# Nanobody edits against a Prolixibacter protein

The target is the dinitrogenase iron-molybdenum cofactor biosynthesis domain-containing protein from Prolixibacter.

Target sequence: MKTIITSKGSELTALFEKRFGRAAYYCIYDENSESISFIPNEQANAHGGAGTNAAGKMLELGIERIVSGDIGPKAKDVLEKFDVEMISLTDTGQTIEQIIRQLKTK

Starting nanobody (VHH), numbered sequentially along the chain: QVQLVESGGGLVQAGGSLRLSCAASESLRDIDLLGWFRQAPGPEREFVATIIESVGRTYYRNSVKGRFTISRDNAKNTVYLQMNNMKPEDTAVYYCAAIGPNGRFSDRSGAYWGQGTQVTVSS

Backbone model:
Amino acid sequence: MKTIITSKGSELTALFEKRFGRAAYYCIYDENSESISFIPNEQANAHGGAGTNAAGKMLELGIERIVSGDIGPKAKDVLEKFDVEMISLTDTGQTIEQIIRQLKTK
Amino acid sequence: QVQLVESGGGLVQAGGSLRLSCAASESLRDIDLLGWFRQAPGPEREFVATIIESVGRTYYRNSVKGRFTISRDNAKNTVYLQMNNMKPEDTAVYYCAAIGPNGRFSDRSGAYWGQGTQVTVSS
Repeated sequence: MKTIITSKGSELTALFEKRFGRAAYYCIYDENSESISFIPNEQANAHGGAGTNAAGKMLELGIERIVSGDIGPKAKDVLEKFDVEMISLTDTGQTIEQIIRQLKTK
Repeated sequence: QVQLVESGGGLVQAGGSLRLSCAASESLRDIDLLGWFRQAPGPEREFVATIIESVGRTYYRNSVKGRFTISRDNAKNTVYLQMNNMKPEDTAVYYCAAIGPNGRFSDRSGAYWGQGTQVTVSS
């Protein structure tokens, strides 16, 4: 399973970012290979459609699950059509590494 | 009930082109998502290209971006996939799909699928 976690930075010590479309980075966690990588969100500062841009990126990357906080209604609609699982977190004090550890214990 | 019928599949040499068509039995006015999926020998059907009317966007899987183009002819109730510069890894059964505003692909009542058309790319 490929999981995206929205991140404020490009390292495991970075803090979780609750904004889906405006996150600076996406952390890609592949559970099968246990690989972890970060990609910048080049559309974070788009004048409109940041959420639907981000949803499109998830489809391009073949993402199956998203861990974020604020996902707009149009982006949510796109992701739901593709059966993308969405986990919403309200606690922004966690690091990417802490969130990955939580995903592993499930 | 909307029925979808794919055509245009076949055998093509690497570097070649094919155009797939997906004809709908009824008007596509109440459909929000139109797209192409494919299933290679292996476990999963993968997203290829889609048009989503509610957001006014087209999306492509990264591996086909720049090579494949999805388009729609509303007058003919038909969706097309133009596949250029084809590669052996594009070999798959290609499925056309349509989803209404509140549907999702896993939902038996909210999604319409064609029977599929085989595309084979020889190296």

All structures and binding effects described here are computed predictions, not measurements.

## 1. R57Q

With R57Q in CDR2, the candidate is predicted to bind about as well as the starting design. Arg57 hydrogen-bonds to the target's Thr52 and Asn53, which the shorter glutamine hardly reaches, so those bonds seem to add little. The starting sequence remains the working design.

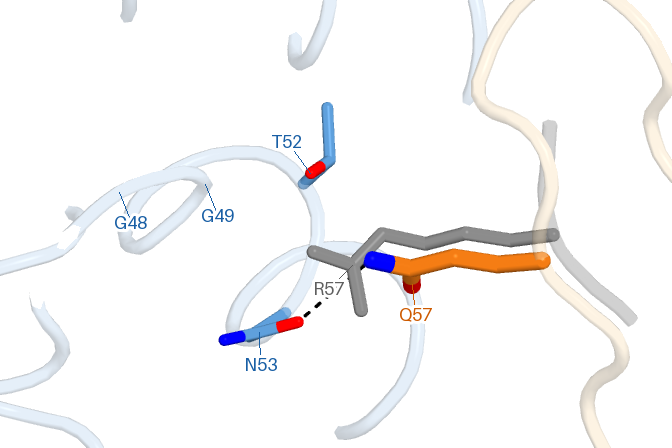
R57Q near target Thr52 and Asn53, with the old side chain gray, the new one orange and target residues blue. Throughout, dashed lines are the polar contacts of just the one model drawn; the text counts only contacts that most of the models share.

## 2. P101Q

The CDR3 edit P101Q is predicted to improve binding and enters the working design. Proline and glutamine both make a backbone hydrogen bond to target Lys81, so the contacts do not explain the gain. Removing proline's ring may let the loop settle more comfortably.

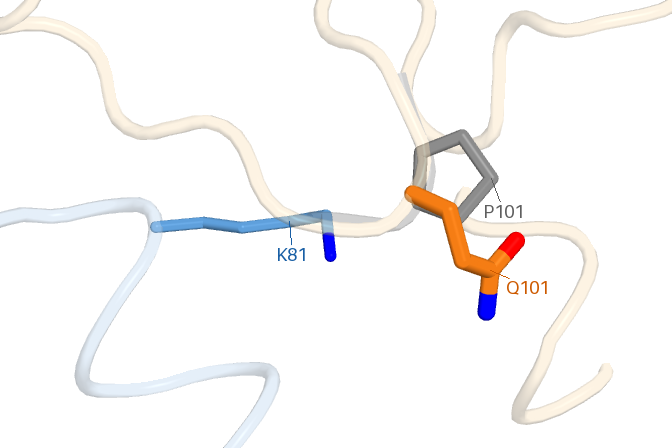
P101Q beside target Lys81.

## 3. D32H

D32H, in CDR1, gives a candidate predicted to bind worse, and it is dropped. Asp32 lies against target Lys81 and forms a salt bridge with it, despite the nearby negative charge of target Asp77. Histidine only grazes the lysine, suggesting that the bridge is worth more than relief from that repulsion.

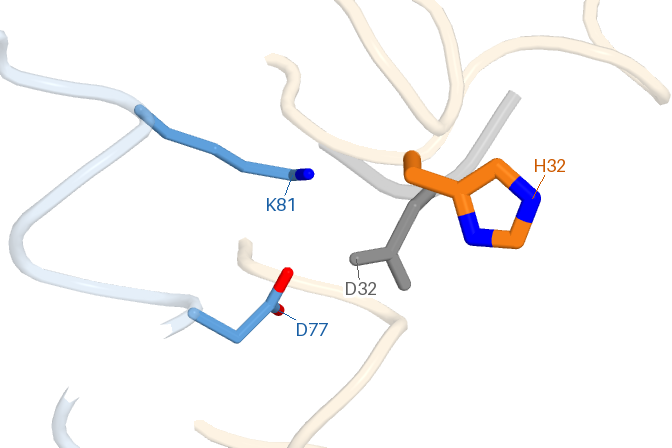
D32H with target Asp77 and Lys81.

## 4. Y59Q

The candidate with Y59Q in CDR2 is predicted to bind far worse. The binder's Tyr59 hydrogen-bonds to the backbone of target Thr52 and rests on the target's helical residues Gly56, Leu59 and Val78. With glutamine, no reliable bound arrangement emerges. A flexible polar side chain probably covers this nonpolar patch poorly, and tyrosine stays.

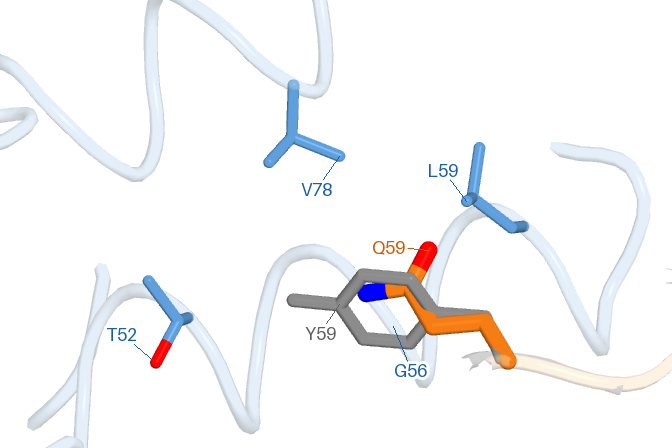
Y59Q laid onto the working design's pose, with target Thr52, Gly56, Leu59 and Val78.

## 5. Y59I

Y59I leaves predicted binding about the same and is not adopted. Isoleucine keeps contact with target Gly56 and Leu59 but gives up Val78 and the bond to Thr52. Elsewhere, binder Asn62 gains a backbone hydrogen bond with target Glu60, while binder Asp32 and Val55 lose packing. Hydrophobic bulk at position 59 appears to matter more than tyrosine's hydroxyl.

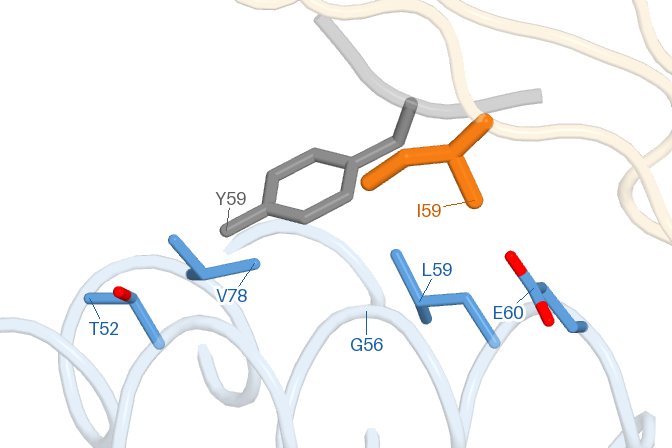
Y59I among target Thr52, Gly56, Leu59, Glu60 and Val78.

## 6. T50S and Y59G

Combining T50S and Y59G in CDR2 makes predicted binding far worse, and neither is kept. The candidate cannot be placed on the target with confidence. Serine trims a methyl group from a residue touching target Phe82, and glycine removes the whole tyrosine side chain. This pair alone cannot show which loss matters.

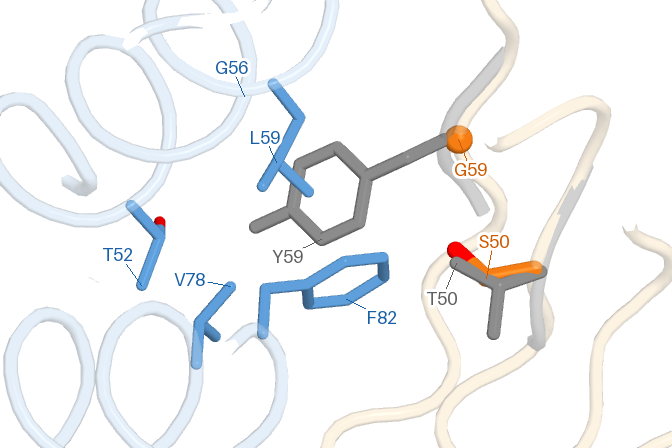
T50S and Y59G laid onto the working design's pose, near target Gly56, Leu59, Val78 and Phe82.

## 7. Y59F and S106Y

Y59F together with S106Y in CDR3 is predicted to bind worse, so both are discarded. Binder Phe59 touches target Gly56 and Glu60 but has no hydroxyl to offer Thr52. Binder Ser106 hydrogen-bonds to target Asp83 through both backbone and side chain, whereas Tyr106 merely leans on it. Either change could be responsible.

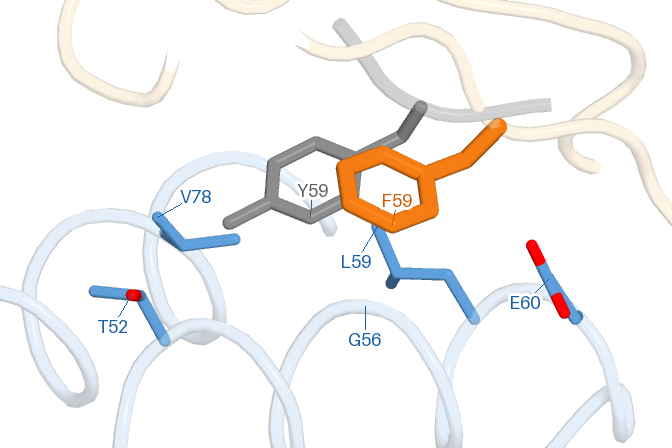
Y59F with target Thr52, Gly56, Leu59, Glu60 and Val78.

## 8. L33M

L33M in CDR1 makes no clear difference to predicted binding. Methionine sits against target Lys81 and Phe82 as leucine does, although binder Val55 and Arg57 lose some contacts. A hydrophobic side chain of similar size apparently serves equally well. The working design keeps Leu33.

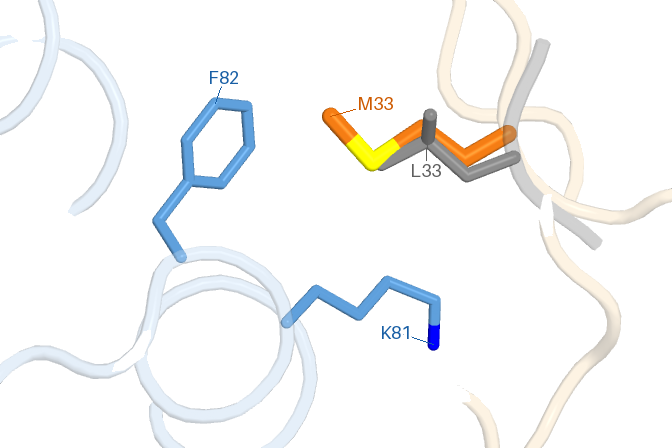
L33M beside target Lys81 and Phe82.

## 9. D32N

The D32N candidate is predicted to bind worse and is set aside. Asparagine still touches target Lys81 and replaces the repulsion from target Asp77 with a hydrogen bond, but it cannot form the salt bridge. Some CDR2 contacts also disappear. Because the two side chains are so alike in shape, the missing charge is the likely cause.

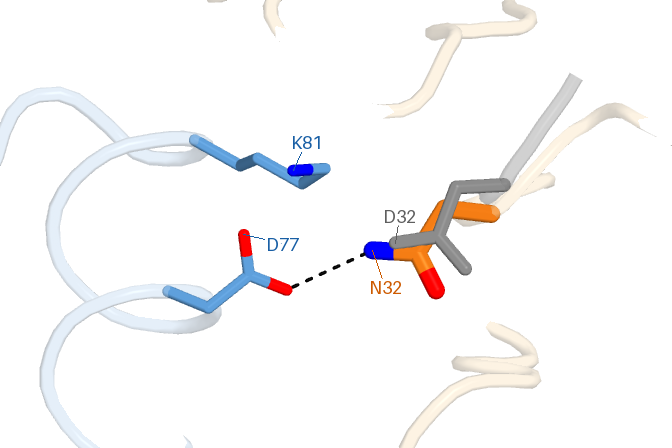
D32N with target Asp77 and Lys81.

## 10. Y59G

On its own, Y59G is predicted to bind far worse and is rejected. Again no dependable complex is modelled, so the result in candidate 6 does not require T50S. Glycine presumably leaves the target's patch around Gly56, Leu59 and Val78 uncovered.

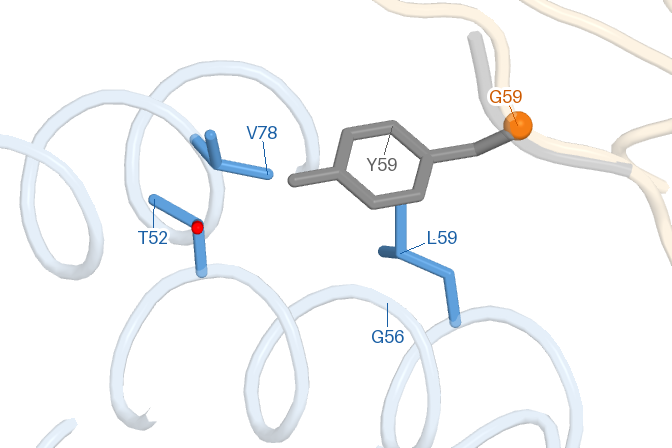
Y59G laid onto the working design's pose, with target Thr52, Gly56, Leu59 and Val78.

## 11. D32E

Predicted binding is worse with D32E, and Asp32 stays. Glutamate retains the negative charge and touches target Lys81, yet forms no salt bridge. Binder Val55 and Arg57 also lose contacts, while Asn62 gains one. Charge alone seems insufficient, since the extra methylene may put the carboxylate out of position.

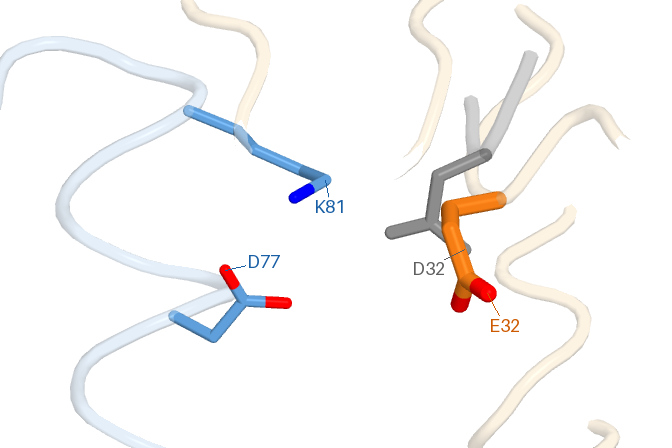
D32E near target Asp77 and Lys81.

## 12. G103T

With G103T in CDR3, predicted binding is essentially unchanged, and the edit is not carried forward. Neither residue does more than brush target Lys81. Binder Gly100 gains a backbone hydrogen bond to that lysine, while binder Val55 loses contact with target Lys74 and Val78, changes that may offset each other.

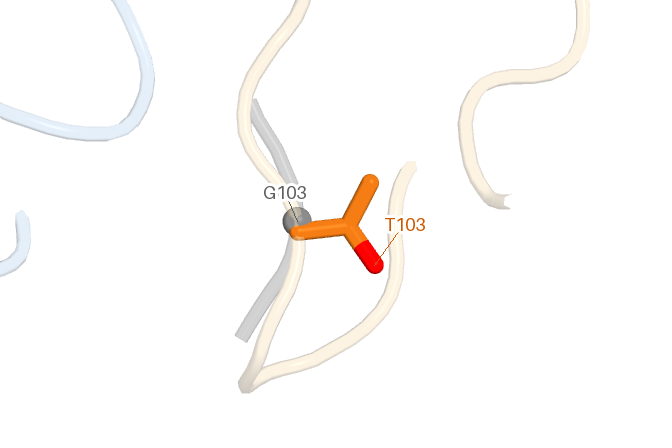
G103T, with no target residue close enough to be drawn.

## 13. F105L

The candidate carrying F105L in CDR3 is predicted to bind better and becomes the working design, which now holds P101Q and F105L. Leucine preserves both the backbone hydrogen bond with target Lys81 and the packing against target Phe82.

The differences lie elsewhere. Binder Ile52 reaches target Lys81 and binder Asn62 hydrogen-bonds to target Glu60, while the binder's Lys65, Ile99 and Arg104 lose contacts. The smaller side chain may let the surfaces seat differently.

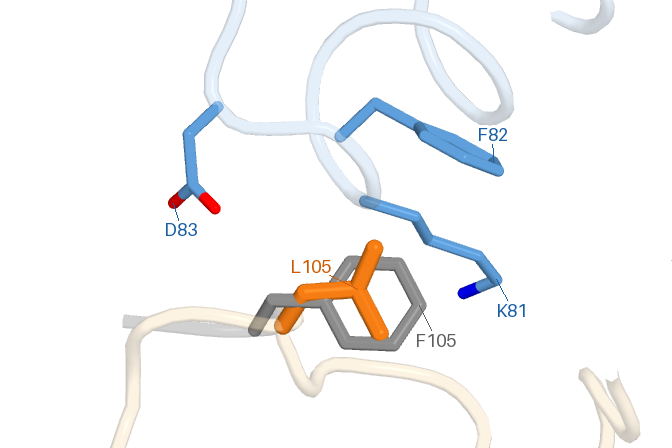
F105L with target Lys81, Phe82 and Asp83.

## 14. I52F and V55Q

Pairing I52F with V55Q in CDR2 gives far worse predicted binding, and both are dropped. Binder Ile52 had touched target Val78 and Lys81, and binder Val55 had touched target Thr52, Lys74 and Val78. The candidate has no trustworthy placement. Crowding by the ring or the polarity of glutamine could be at fault, but neither is tested alone.

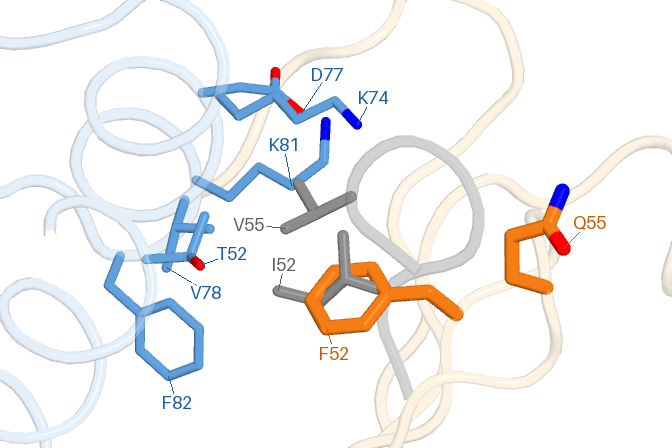
I52F and V55Q laid onto the working design's pose, near target Thr52, Lys74, Val78 and Lys81.

## 15. D32Q

D32Q is predicted to bind far worse and is not kept. Glutamine lies against target Lys81 without a salt bridge, and binder Ile52 and Arg104 lose their contact with that lysine. New contacts with target Leu59 and Glu60 do not appear to compensate. The result fits a need for both aspartate's charge and its short reach.

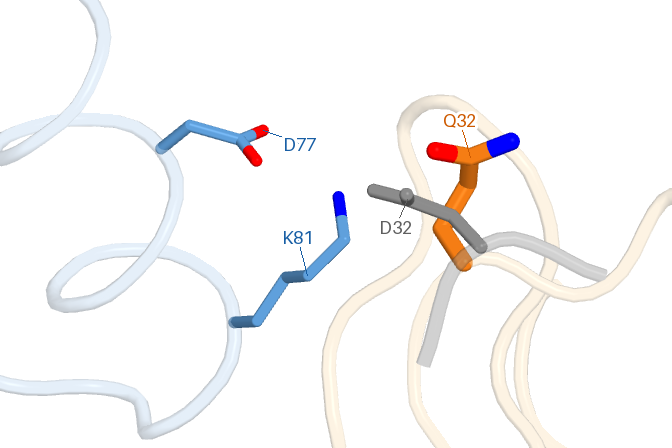
D32Q beside target Asp77 and Lys81.

## 16. Y59A and R104K

With Y59A and the CDR3 edit R104K, the candidate is predicted to bind far worse, leaving the working design as it was. No convincing complex emerges. Binder Arg104 had rested on target Glu80 and Lys81, and lysine preserves its charge. Given the glycine result, shrinking Tyr59 is the likelier cause, although the edits are not separated.

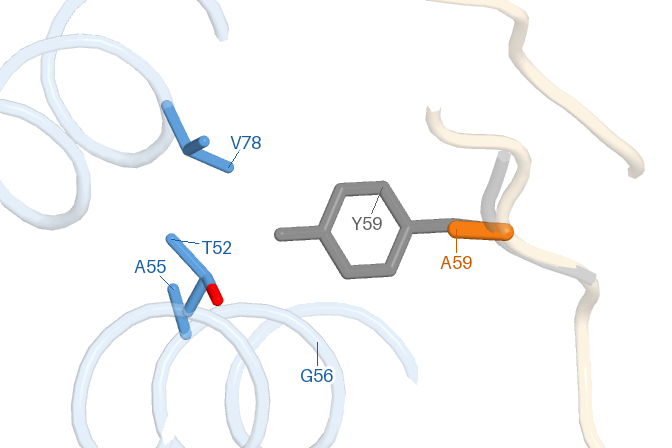
Y59A laid onto the working design's pose, with target Thr52, Ala55, Gly56 and Val78.

## 17. Y59W and I99L

With Y59W and the CDR3 edit I99L, the candidate is predicted to bind far better, and both join the working design. Binder Trp59 covers target Gly56 and Val78 without tyrosine's bond to Thr52. Binder Leu99 packs against target Lys81, which isoleucine scarcely reached.

Target Glu60 also gains a backbone hydrogen bond with binder Asn62 and a salt bridge with binder Lys65. Against this, some CDR2 contacts vanish and binder Glu44 nears the like-charged target Glu64. A broader ring and a better-placed leucine may both help, but this candidate cannot divide the credit.

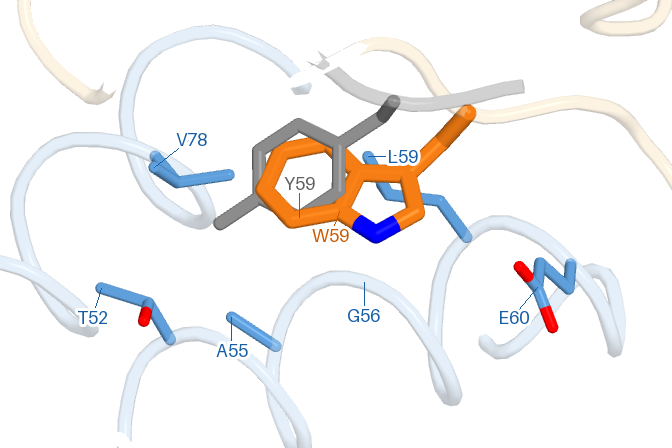
Y59W among target Thr52, Ala55, Gly56, Leu59, Glu60 and Val78.

## 18. L33D

L33D makes predicted binding far worse, so leucine remains. Aspartate still touches target Lys81 but loses Phe82. That lysine also loses its packing with binder Asp32 and its hydrogen bond to the backbone of binder Gln101. Burying a charge beside an aromatic ring is probably costly, even with a lysine nearby.

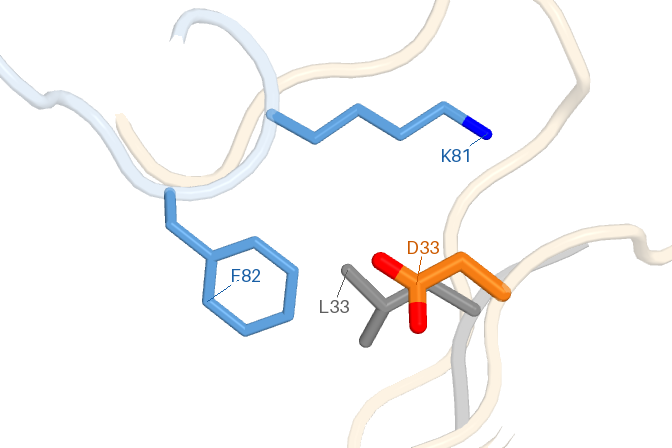
L33D with target Lys81 and Phe82.

## 19. W59F

The W59F candidate is predicted to bind worse, and tryptophan is retained. Phenylalanine keeps target Gly56 but trades Val78 for Leu59, and binder Val55 loses target Val78 too. Since Leu99 is present in both designs, this isolates an advantage of tryptophan over phenylalanine, plausibly its wider reach across the patch.

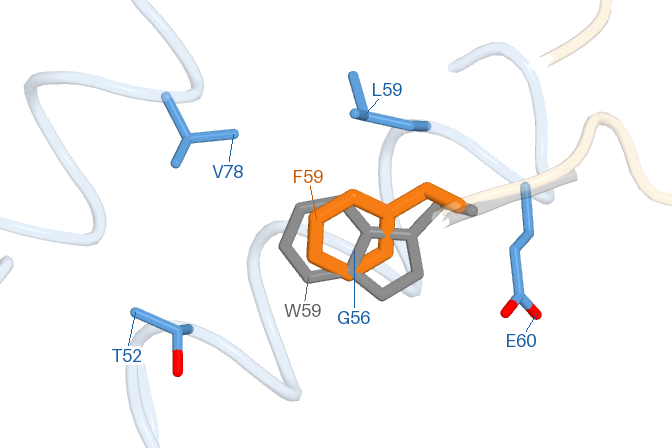
W59F with target Thr52, Gly56, Leu59, Glu60 and Val78.

## The final design

Candidate 17 is the best overall. It carries Y59W, I99L, P101Q and F105L, and is predicted to bind far better than the start, with a confidently modelled interface.

Final sequence: QVQLVESGGGLVQAGGSLRLSCAASESLRDIDLLGWFRQAPGPEREFVATIIESVGRTWYRNSVKGRFTISRDNAKNTVYLQMNNMKPEDTAVYYCAALGQNGRLSDRSGAYWGQGTQVTVSS

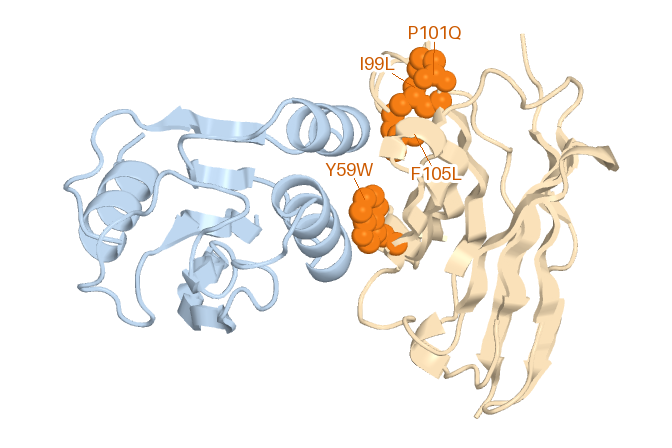
The final complex, with the target pale blue, the binder pale orange and the side chains that differ from the start as orange spheres.

## What this target wants from a binder

The predictions favor a binder that surrounds target Lys81 and Phe82. Binder Asp32 supplies the salt bridge, and every replacement tried fares worse. Leucines at binder positions 33, 99 and 105 provide nonpolar packing, supported by framework Phe37 and Phe47, while the backbones of Gln101 and Leu105 hydrogen-bond to the lysine.

Over target Gly56 and Val78, they favor a large hydrophobic side chain at binder position 59, with tryptophan in the best design. The binder's aliphatic Ile52 and Val55 also meet Val78. Among the polar contacts, binder Ser106 pairs with target Asp83, and binder Asn62 and Lys65 with target Glu60. Binder positions 57 and 103 tolerate the edits tried.

In the binder, the predictions argue against tiny or strongly polar residues at 59, a negative charge at 33, and neutralizing or lengthening Asp32. I52F, V55Q and S106Y also warrant caution, though each was seen only in a pair.